# A nanobody against a DjlA N-terminal domain protein

The target was a co-chaperone DjlA N-terminal domain-containing protein from Alphaproteobacteria.

Target sequence: MPDRTTLSPEDALVAIMVAVSVSDEAIQTSELVKIHGLVNNLPVFADYDADHLKTMATLVFDLFEEEDGLDALFGLVEQALPDRLYETAYALACDVAAADGRLDQIELRFLMELRYALDIDRLAAAAIERGARARHMTL

Starting nanobody, numbered sequentially along its chain: DVQLVESGGGLVQPGGSLRLSCAASESIFRGRAMAWYRQGPGEQRELVAVITRRETPAYADSVKGRFTISRDNAKNMVYLLMSNLRPEDTAVYYCNRVPGGPWGQGTQVTVSS

Predicted complex (target, then binder):
């Protein structure tokens, strides 16, 4: 097991999913289970070491306790994540927000800031948001 | 007053080691993640390693397993221990906060046989 965190494209995607979930100093166990589910089931994570998930969560929590933490996170993501995965990042963020069971103003603001930071087209963002909502409807 | 002073660079043979130091003013350092960047000839500045205020590190793939970032919060210092150096590590190394602020002069690292 590597002792250190790497800034891979997969790490950037995980960091974004964790950031959507953060509402206090710690991520809840249920939120980790949801993110683990996404990591274990999506092709972009086929080679991702799931043990890195906890390490990435620690990085994100540390950043969010710091001054300018959101801008720091986006700076790191932009360096690690290729442009072709920006919409993937937004889609994963929307899936986590939709599955959280609550969509509060903090999550809505994070999604808006993420859309701006990654320069995601407004029409594309709306389609992604709608798809995430559709996938998380209950009977 | 914003001040960043990088030091510890030099000429070293491949496989060698260097320890870079960064003295930062409290206004840059306090409460922030700190990082090392490097810029080779004709290249853009790239992130090498980052360390959060609580000392959680992360590294670029190109230096993974060879470089270690650390910080001393009491002294407002950031360090980069570089081992098993290669010619492609030749660059001017800079420290800064994340997201970045004004840049210092950097410290030159040259890896040559």
């Amino acid at each position: 097991m590597p002792d250190r965190t790497t800034l891979s494209p997969e790490d950037a995607l995980v960091a974004i999913m964790v950031a959507v979930s953060v509402s206090d100093e710690a991520i809840q166990t249920s939120e980790l289970v949801k993110i683990h589910g996404l990591v274990n089931n999506l092709p972009v994570f086929a080679d991702y070491d799931a043990d890195h998930l906890k390490t990435m969560a620690t990085l994100v929590f540390d950043l969010f306790e710091e001054e300018d933490g959101l801008d720091a996170l986006f700076g790191l993501v932009e360096q690690a994540l290729p442009d072709r995965l920006y919409e993937t990042a937004y889609a994963l963020a929307c899936d986590v927000a939709a599955a959280d069971g609550r969509l509060d103003q903090i999550e809505l603001r994070f999604l808006m800031e993420l859309r701006y930071a990654l320069d995601i087209d407004r029409l594309a963002a709306a389609a992604i948001e709608r798809g995430a909502r559709a996938r998380h409807m209950t009977l | 007053d914003v001040q960043l002073v990088e030091s510890g660079g030099g000429l070293v043979q491949p496989g060698g080691s260097l320890r870079l130091s960064c003295a930062a003013s409290e206004s840059i350092f306090r409460g922030r993640a700190m990082a090392w960047y490097r810029q080779g000839p004709g290249e853009q500045r790239e992130l090498v390693a980052v360390i959060t205020r609580r000392e959680t590190p992360a590294y670029a793939d190109s230096v993974k397993g060879r470089f270690t970032i650390s910080r001393d919060n009491a002294k407002n210092m950031v360090y980069l221990l570089m081992s098993n150096l290669r010619p492609e590590d030749t660059a001017v190394y800079y420290c800064n906060r994340v997201p970045g602020g004004p840049w210092g002069q950097g410290t030159q690292v040259t890896v040559s046989s």

Nothing was measured in the lab: every structure and every effect described here was computed.

## CDR1, CDR2 and the acidic patch

The G31D + T52D mutant was predicted to bind the target far worse than the starting design, our first reference. In CDR1, G31 had made a backbone hydrogen bond with the target's E67. In CDR2, T52 had hydrogen-bonded to the target's D62 and rested against D62 and L63. The mutant could not be placed reliably. Adding negative charges beside an acidic surface probably caused repulsion, though we could not apportion the effect between the changes.

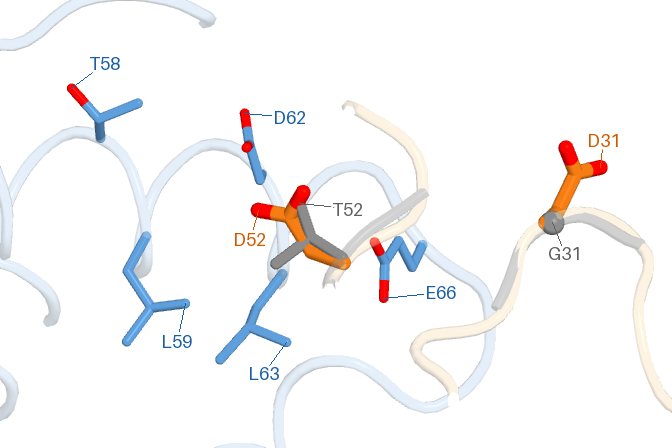
G31D + T52D laid onto the earlier pose near the target's D62, L63 and E66, with old side chains gray, new ones orange and target residues blue. Throughout, dashed lines are the polar contacts of just the one model drawn; a bond that most other predictions lack is treated as absent in the text.

Our model suggested that R54→E hindered recognition of the target. This CDR2 arginine had formed salt bridges with the target's D62 and E65. No dependable complex emerged with glutamate, presumably because attraction had become repulsion.

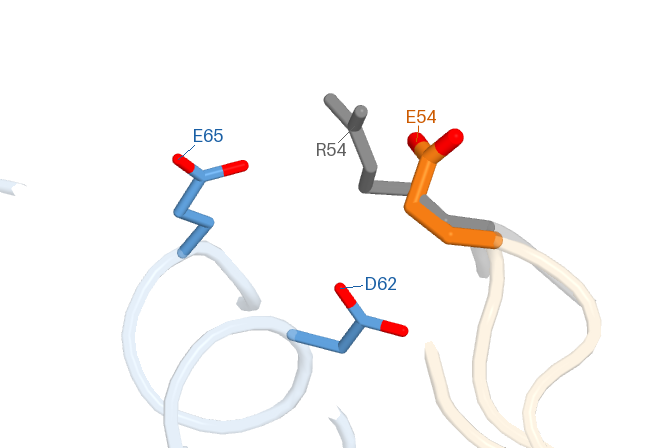
R54→E beside the target's D62 and E65.

Carrying T52→I + P99→K, the binder was expected to attach much less firmly. Isoleucine lacks the hydroxyl that T52 had offered to the target's D62, and lysine replaced a compact CDR3 ring that had sat against the target's D68, D71 and A72. The mutant's position was uncertain, and either change could have been responsible.

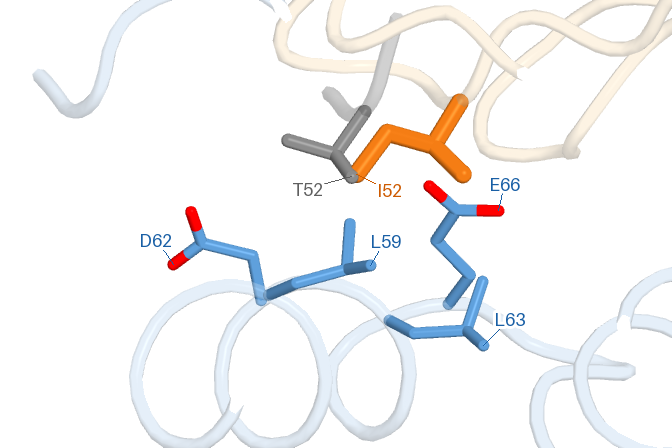
T52→I among the target's L59, D62, L63 and E66.

A33→Y sharply weakened predicted binding. The backbone of this CDR1 alanine had hydrogen-bonded to the target's E66, and with tyrosine the model found no convincing arrangement. Tyrosine has the same backbone groups, so the likelier trouble was a side chain too large for the space.

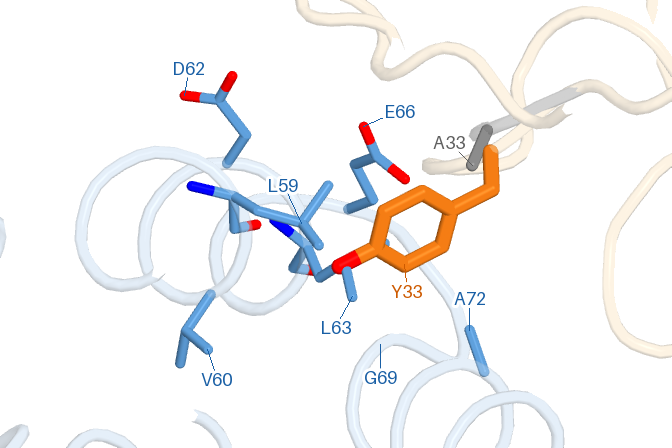
A33→Y laid onto the earlier pose, near the target's L63, E66 and A72.

## The N-terminal loop and the helical face

For binding, Y59→F presumably left the nanobody on par with the reference, which we kept. This CDR2 position made backbone hydrogen bonds with T5 and L7 in the target's N-terminal loop. Phenylalanine retained them and also leaned on the target's R4, so the tyrosine hydroxyl seemed dispensable.

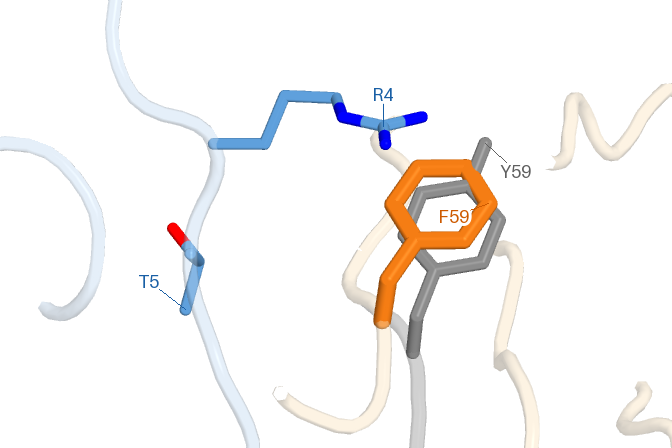
Y59→F next to the target's R4 and T5.

The T56→G + V98→R mutant bound far worse in the prediction. In CDR2, T56 had lain against the target's L59 and hydrogen-bonded to its D62, while V98 in CDR3 had touched its A72. Glycine removed one side chain, and arginine put a long, charged one at a nonpolar contact. No reliable pose remained, and the two effects could not be separated.

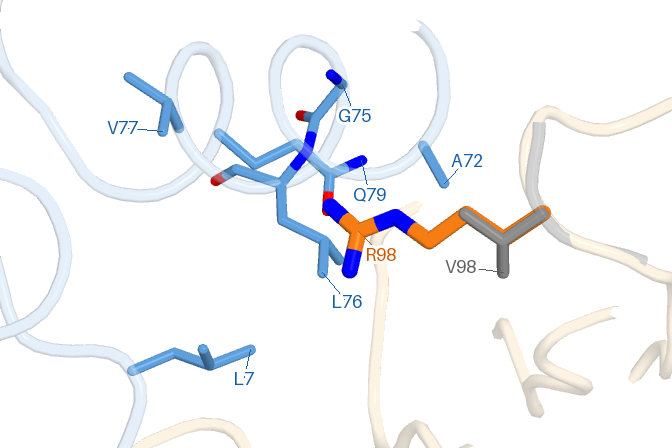
V98→R laid onto the earlier pose, near the target's A72, G75 and L76.

The model indicated that A33→R + P99→K severely hindered recognition, and it could not settle on a complex. Positive charges might seem suited to the target's E66, D68 and D71, which A33 and P99 had contacted. But both replacements were much longer, and crowding may have outweighed any attraction. That would agree with A33→Y, although neither change was isolated here.

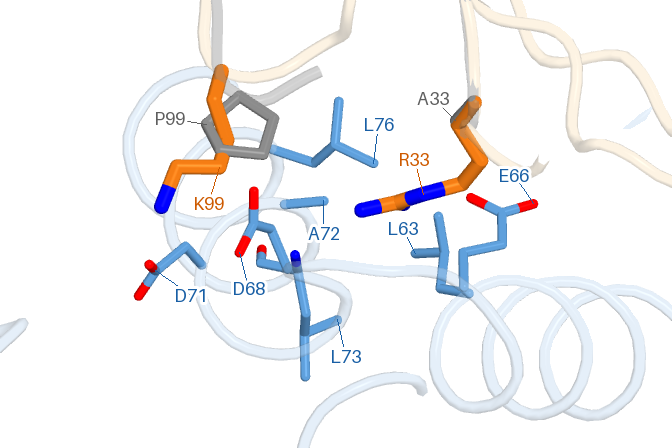
A33→R + P99→K laid onto the earlier pose, near the target's L63, E66, D68, D71 and A72.

## CDR1 at the target's E67

With G31→Y, the binder was predicted to hold on about as firmly, and the reference stayed. The backbone hydrogen bond to the target's E67 survived, and elsewhere the binder's D61 gained a hydrogen bond to the target's T6. Position 31 apparently had room for a large side chain, but the ring made no contact of its own.

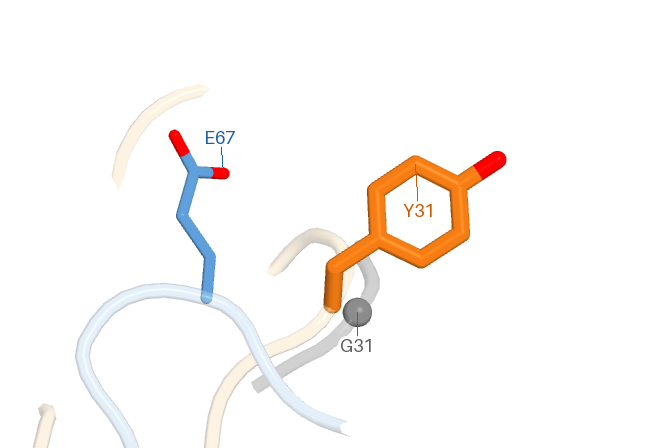
G31→Y beside the target's E67.

G31→R strengthened computed binding, and this mutant became the reference. The backbone bond to the target's E67 persisted, while the binder's P99 lost touch with the target's A72. No new salt bridge appeared, so the contacts did not explain the gain. Longer-range attraction to the target's acidic E66, E67 and D68 was plausible, and would fit the indifference to uncharged tyrosine.

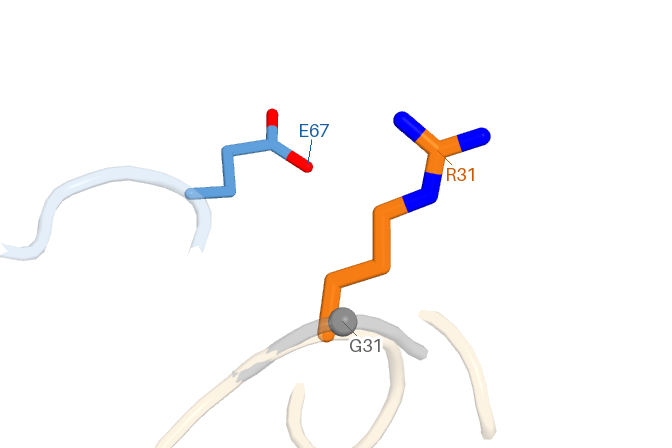
G31→R beside the target's E67.

## CDR3 and the target's D71 to L76

P99→G made the binder far inferior to the new reference in predicted binding. Proline had rested on the target's D71, and the glycine mutant could not be positioned with confidence. Glycine removes both a contact surface and a backbone restraint, so the short CDR3 may have lost its shape.

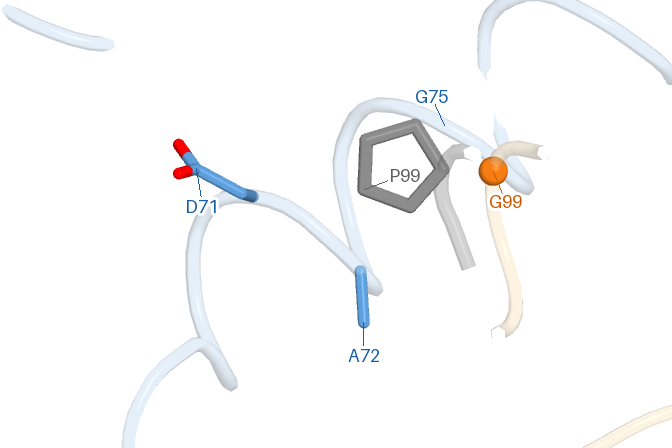
P99→G near the target's D71, A72 and G75.

The V98→A mutant was expected to bind worse. Valine had nestled against the target's A72 and L76, whereas alanine gave no trustworthy pose. A lone methyl group was probably too small to cover this hydrophobic patch.

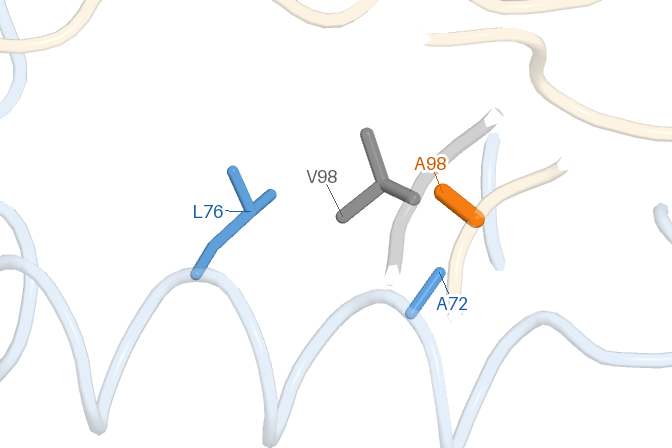
V98→A facing the target's A72 and L76.

## Along CDR2 and across to CDR3

Our model suggested that R54→N impaired recognition. In this reference, the arginine lay along the target's D62 and formed a salt bridge with its E65. Asparagine managed only a hydrogen bond to E65. Taken with the glutamate result, this pointed to a preference for a long, positive side chain.

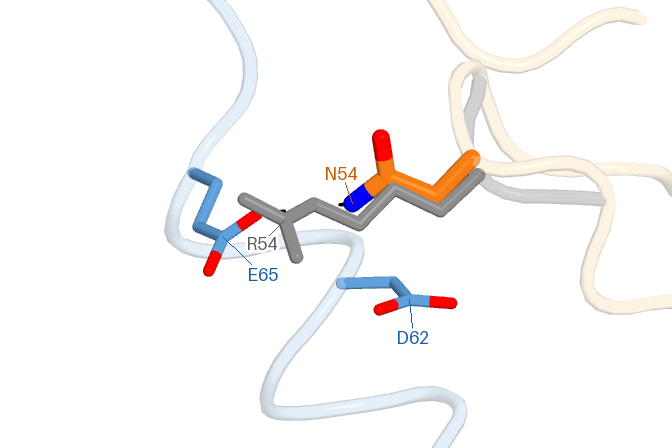
R54→N beside the target's D62 and E65.

Carrying V50→A + P57→A, the binder was predicted to attach more firmly, and both CDR2 changes entered the reference. V50 had pressed against the target's L76, which alanine only grazed. P57 had made no consistent contact, and its replacement just brushed the target's T5. Such faint contacts did not account for the improvement. CDR2 may have settled more comfortably, but neither change was tested alone.

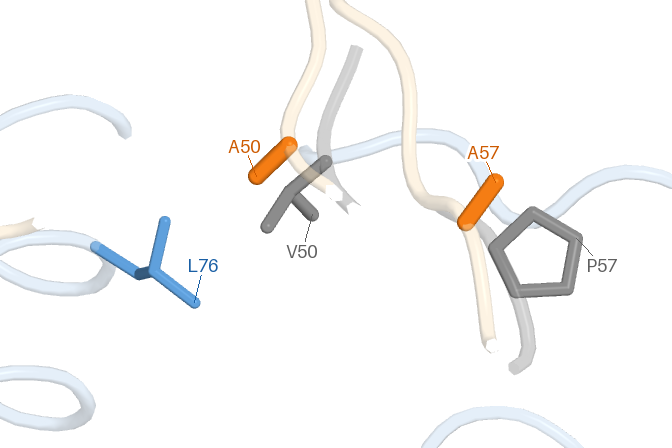
V50→A + P57→A, with the target's L76.

V98→A, made on this new background, greatly weakened modelled binding. Valine had by now been touching the target's A72, G75 and L76, while alanine scarcely reached A72. The binder's R97 gained a salt bridge with the target's D68, but that evidently did not make up for the lost nonpolar contact.

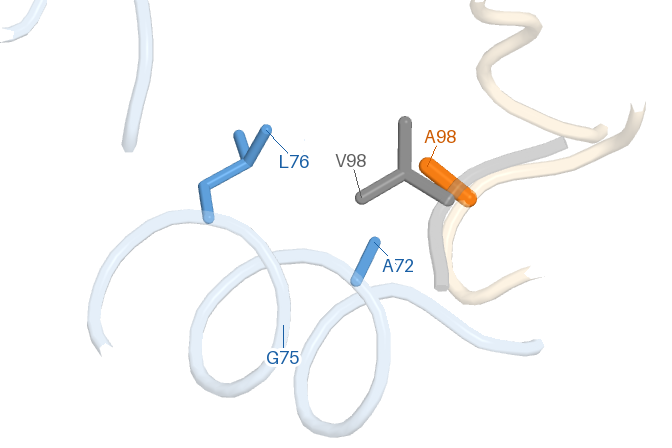
V98→A facing the target's A72, G75 and L76.

As for T56→D, it left the binder far below the reference in predicted binding, with no well-defined complex. Threonine had suited both the target's greasy L59 and its acidic D62, offering a methyl group and a hydroxyl. Aspartate offered neither, and probably repelled D62.

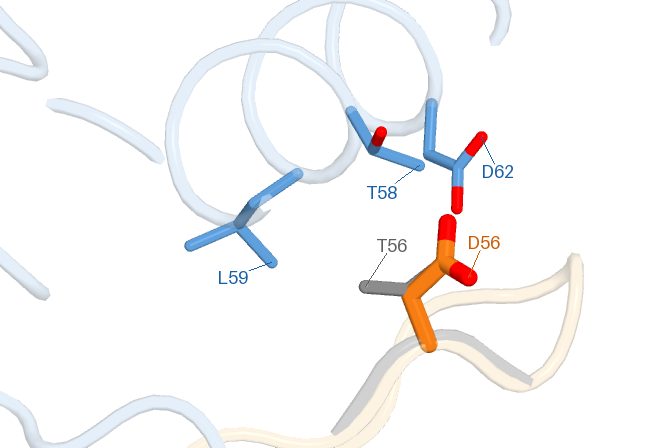
T56→D laid onto the earlier pose, near the target's T58, L59 and D62.

The A58→V mutant was computed to bind better and became the reference. This CDR2 alanine had lightly touched the target's T5 and L7. Valine kept those contacts and also reached the target's M56 and L59. All were faint, but the branched side chain may have filled a gap between the target's loop and helix.

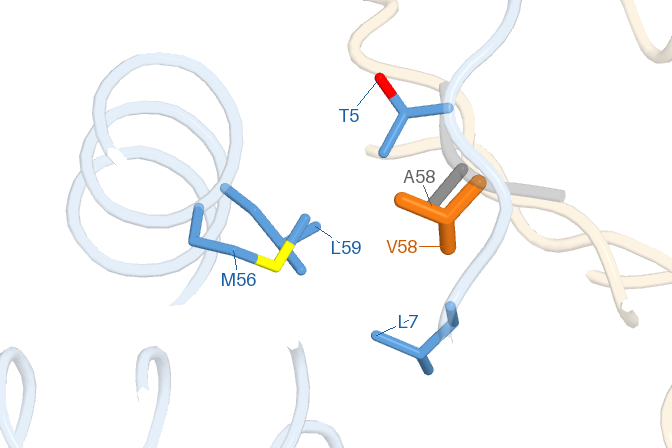
A58→V among the target's T5, L7, M56 and L59.

According to the model, T52→N badly hindered recognition and left the pose unresolved. Asparagine can donate hydrogen bonds, yet it did not stand in for threonine against the target's D62 and L63. With the aspartate and isoleucine mutants, each of which carried a second change, this suggested a site needing both threonine's compact shape and its hydroxyl.

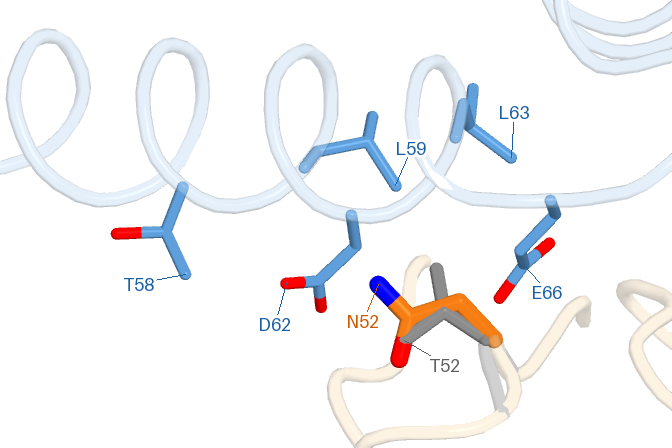
T52→N laid onto the earlier pose, near the target's L59, D62, L63 and E66.

## What the target asked of a binder

The best design carried G31→R + V50→A + P57→A + A58→V. It was predicted to bind far better than the start, with moderate confidence in its interface.

Final sequence: DVQLVESGGGLVQPGGSLRLSCAASESIFRRRAMAWYRQGPGEQRELVAAITRRETAVYADSVKGRFTISRDNAKNMVYLLMSNLRPEDTAVYYCNRVPGGPWGQGTQVTVSS

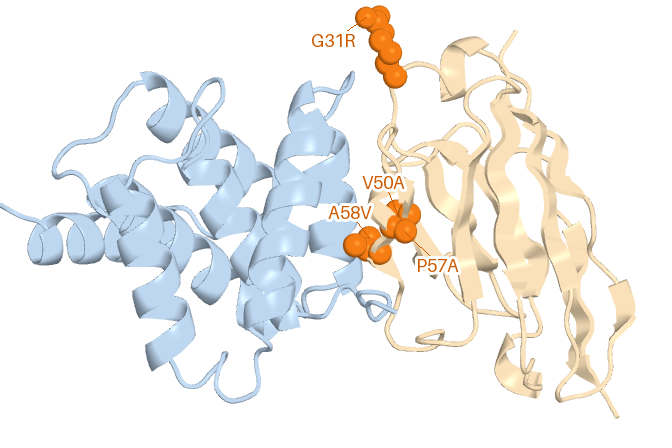
The final complex, with the target pale blue, the binder pale orange and side chains that differ from the start as orange spheres.

The predictions favored positive charge facing the target's acidic stretch from D62 to D68, where there was room for it. That meant arginine at binder positions 31 and 54, alongside R32 and R53, which contacted the target but were never varied. Closer in, they favored threonines at 52 and 56, each hydrogen-bonding to the target's D62 while touching a leucine, and a small alanine at 33.

In CDR3, they favored V98 against the target's A72 and L76, with P99 against its D71. In CDR2, they favored valine at 58 and alanines at 50 and 57, taken as a pair. Binder position 59 held the target's N-terminal loop through its backbone and accepted either tyrosine or phenylalanine.

The predictions argued against acidic side chains near the target's D62, bulk at binder position 33, replacing either threonine, and trimming V98 or P99.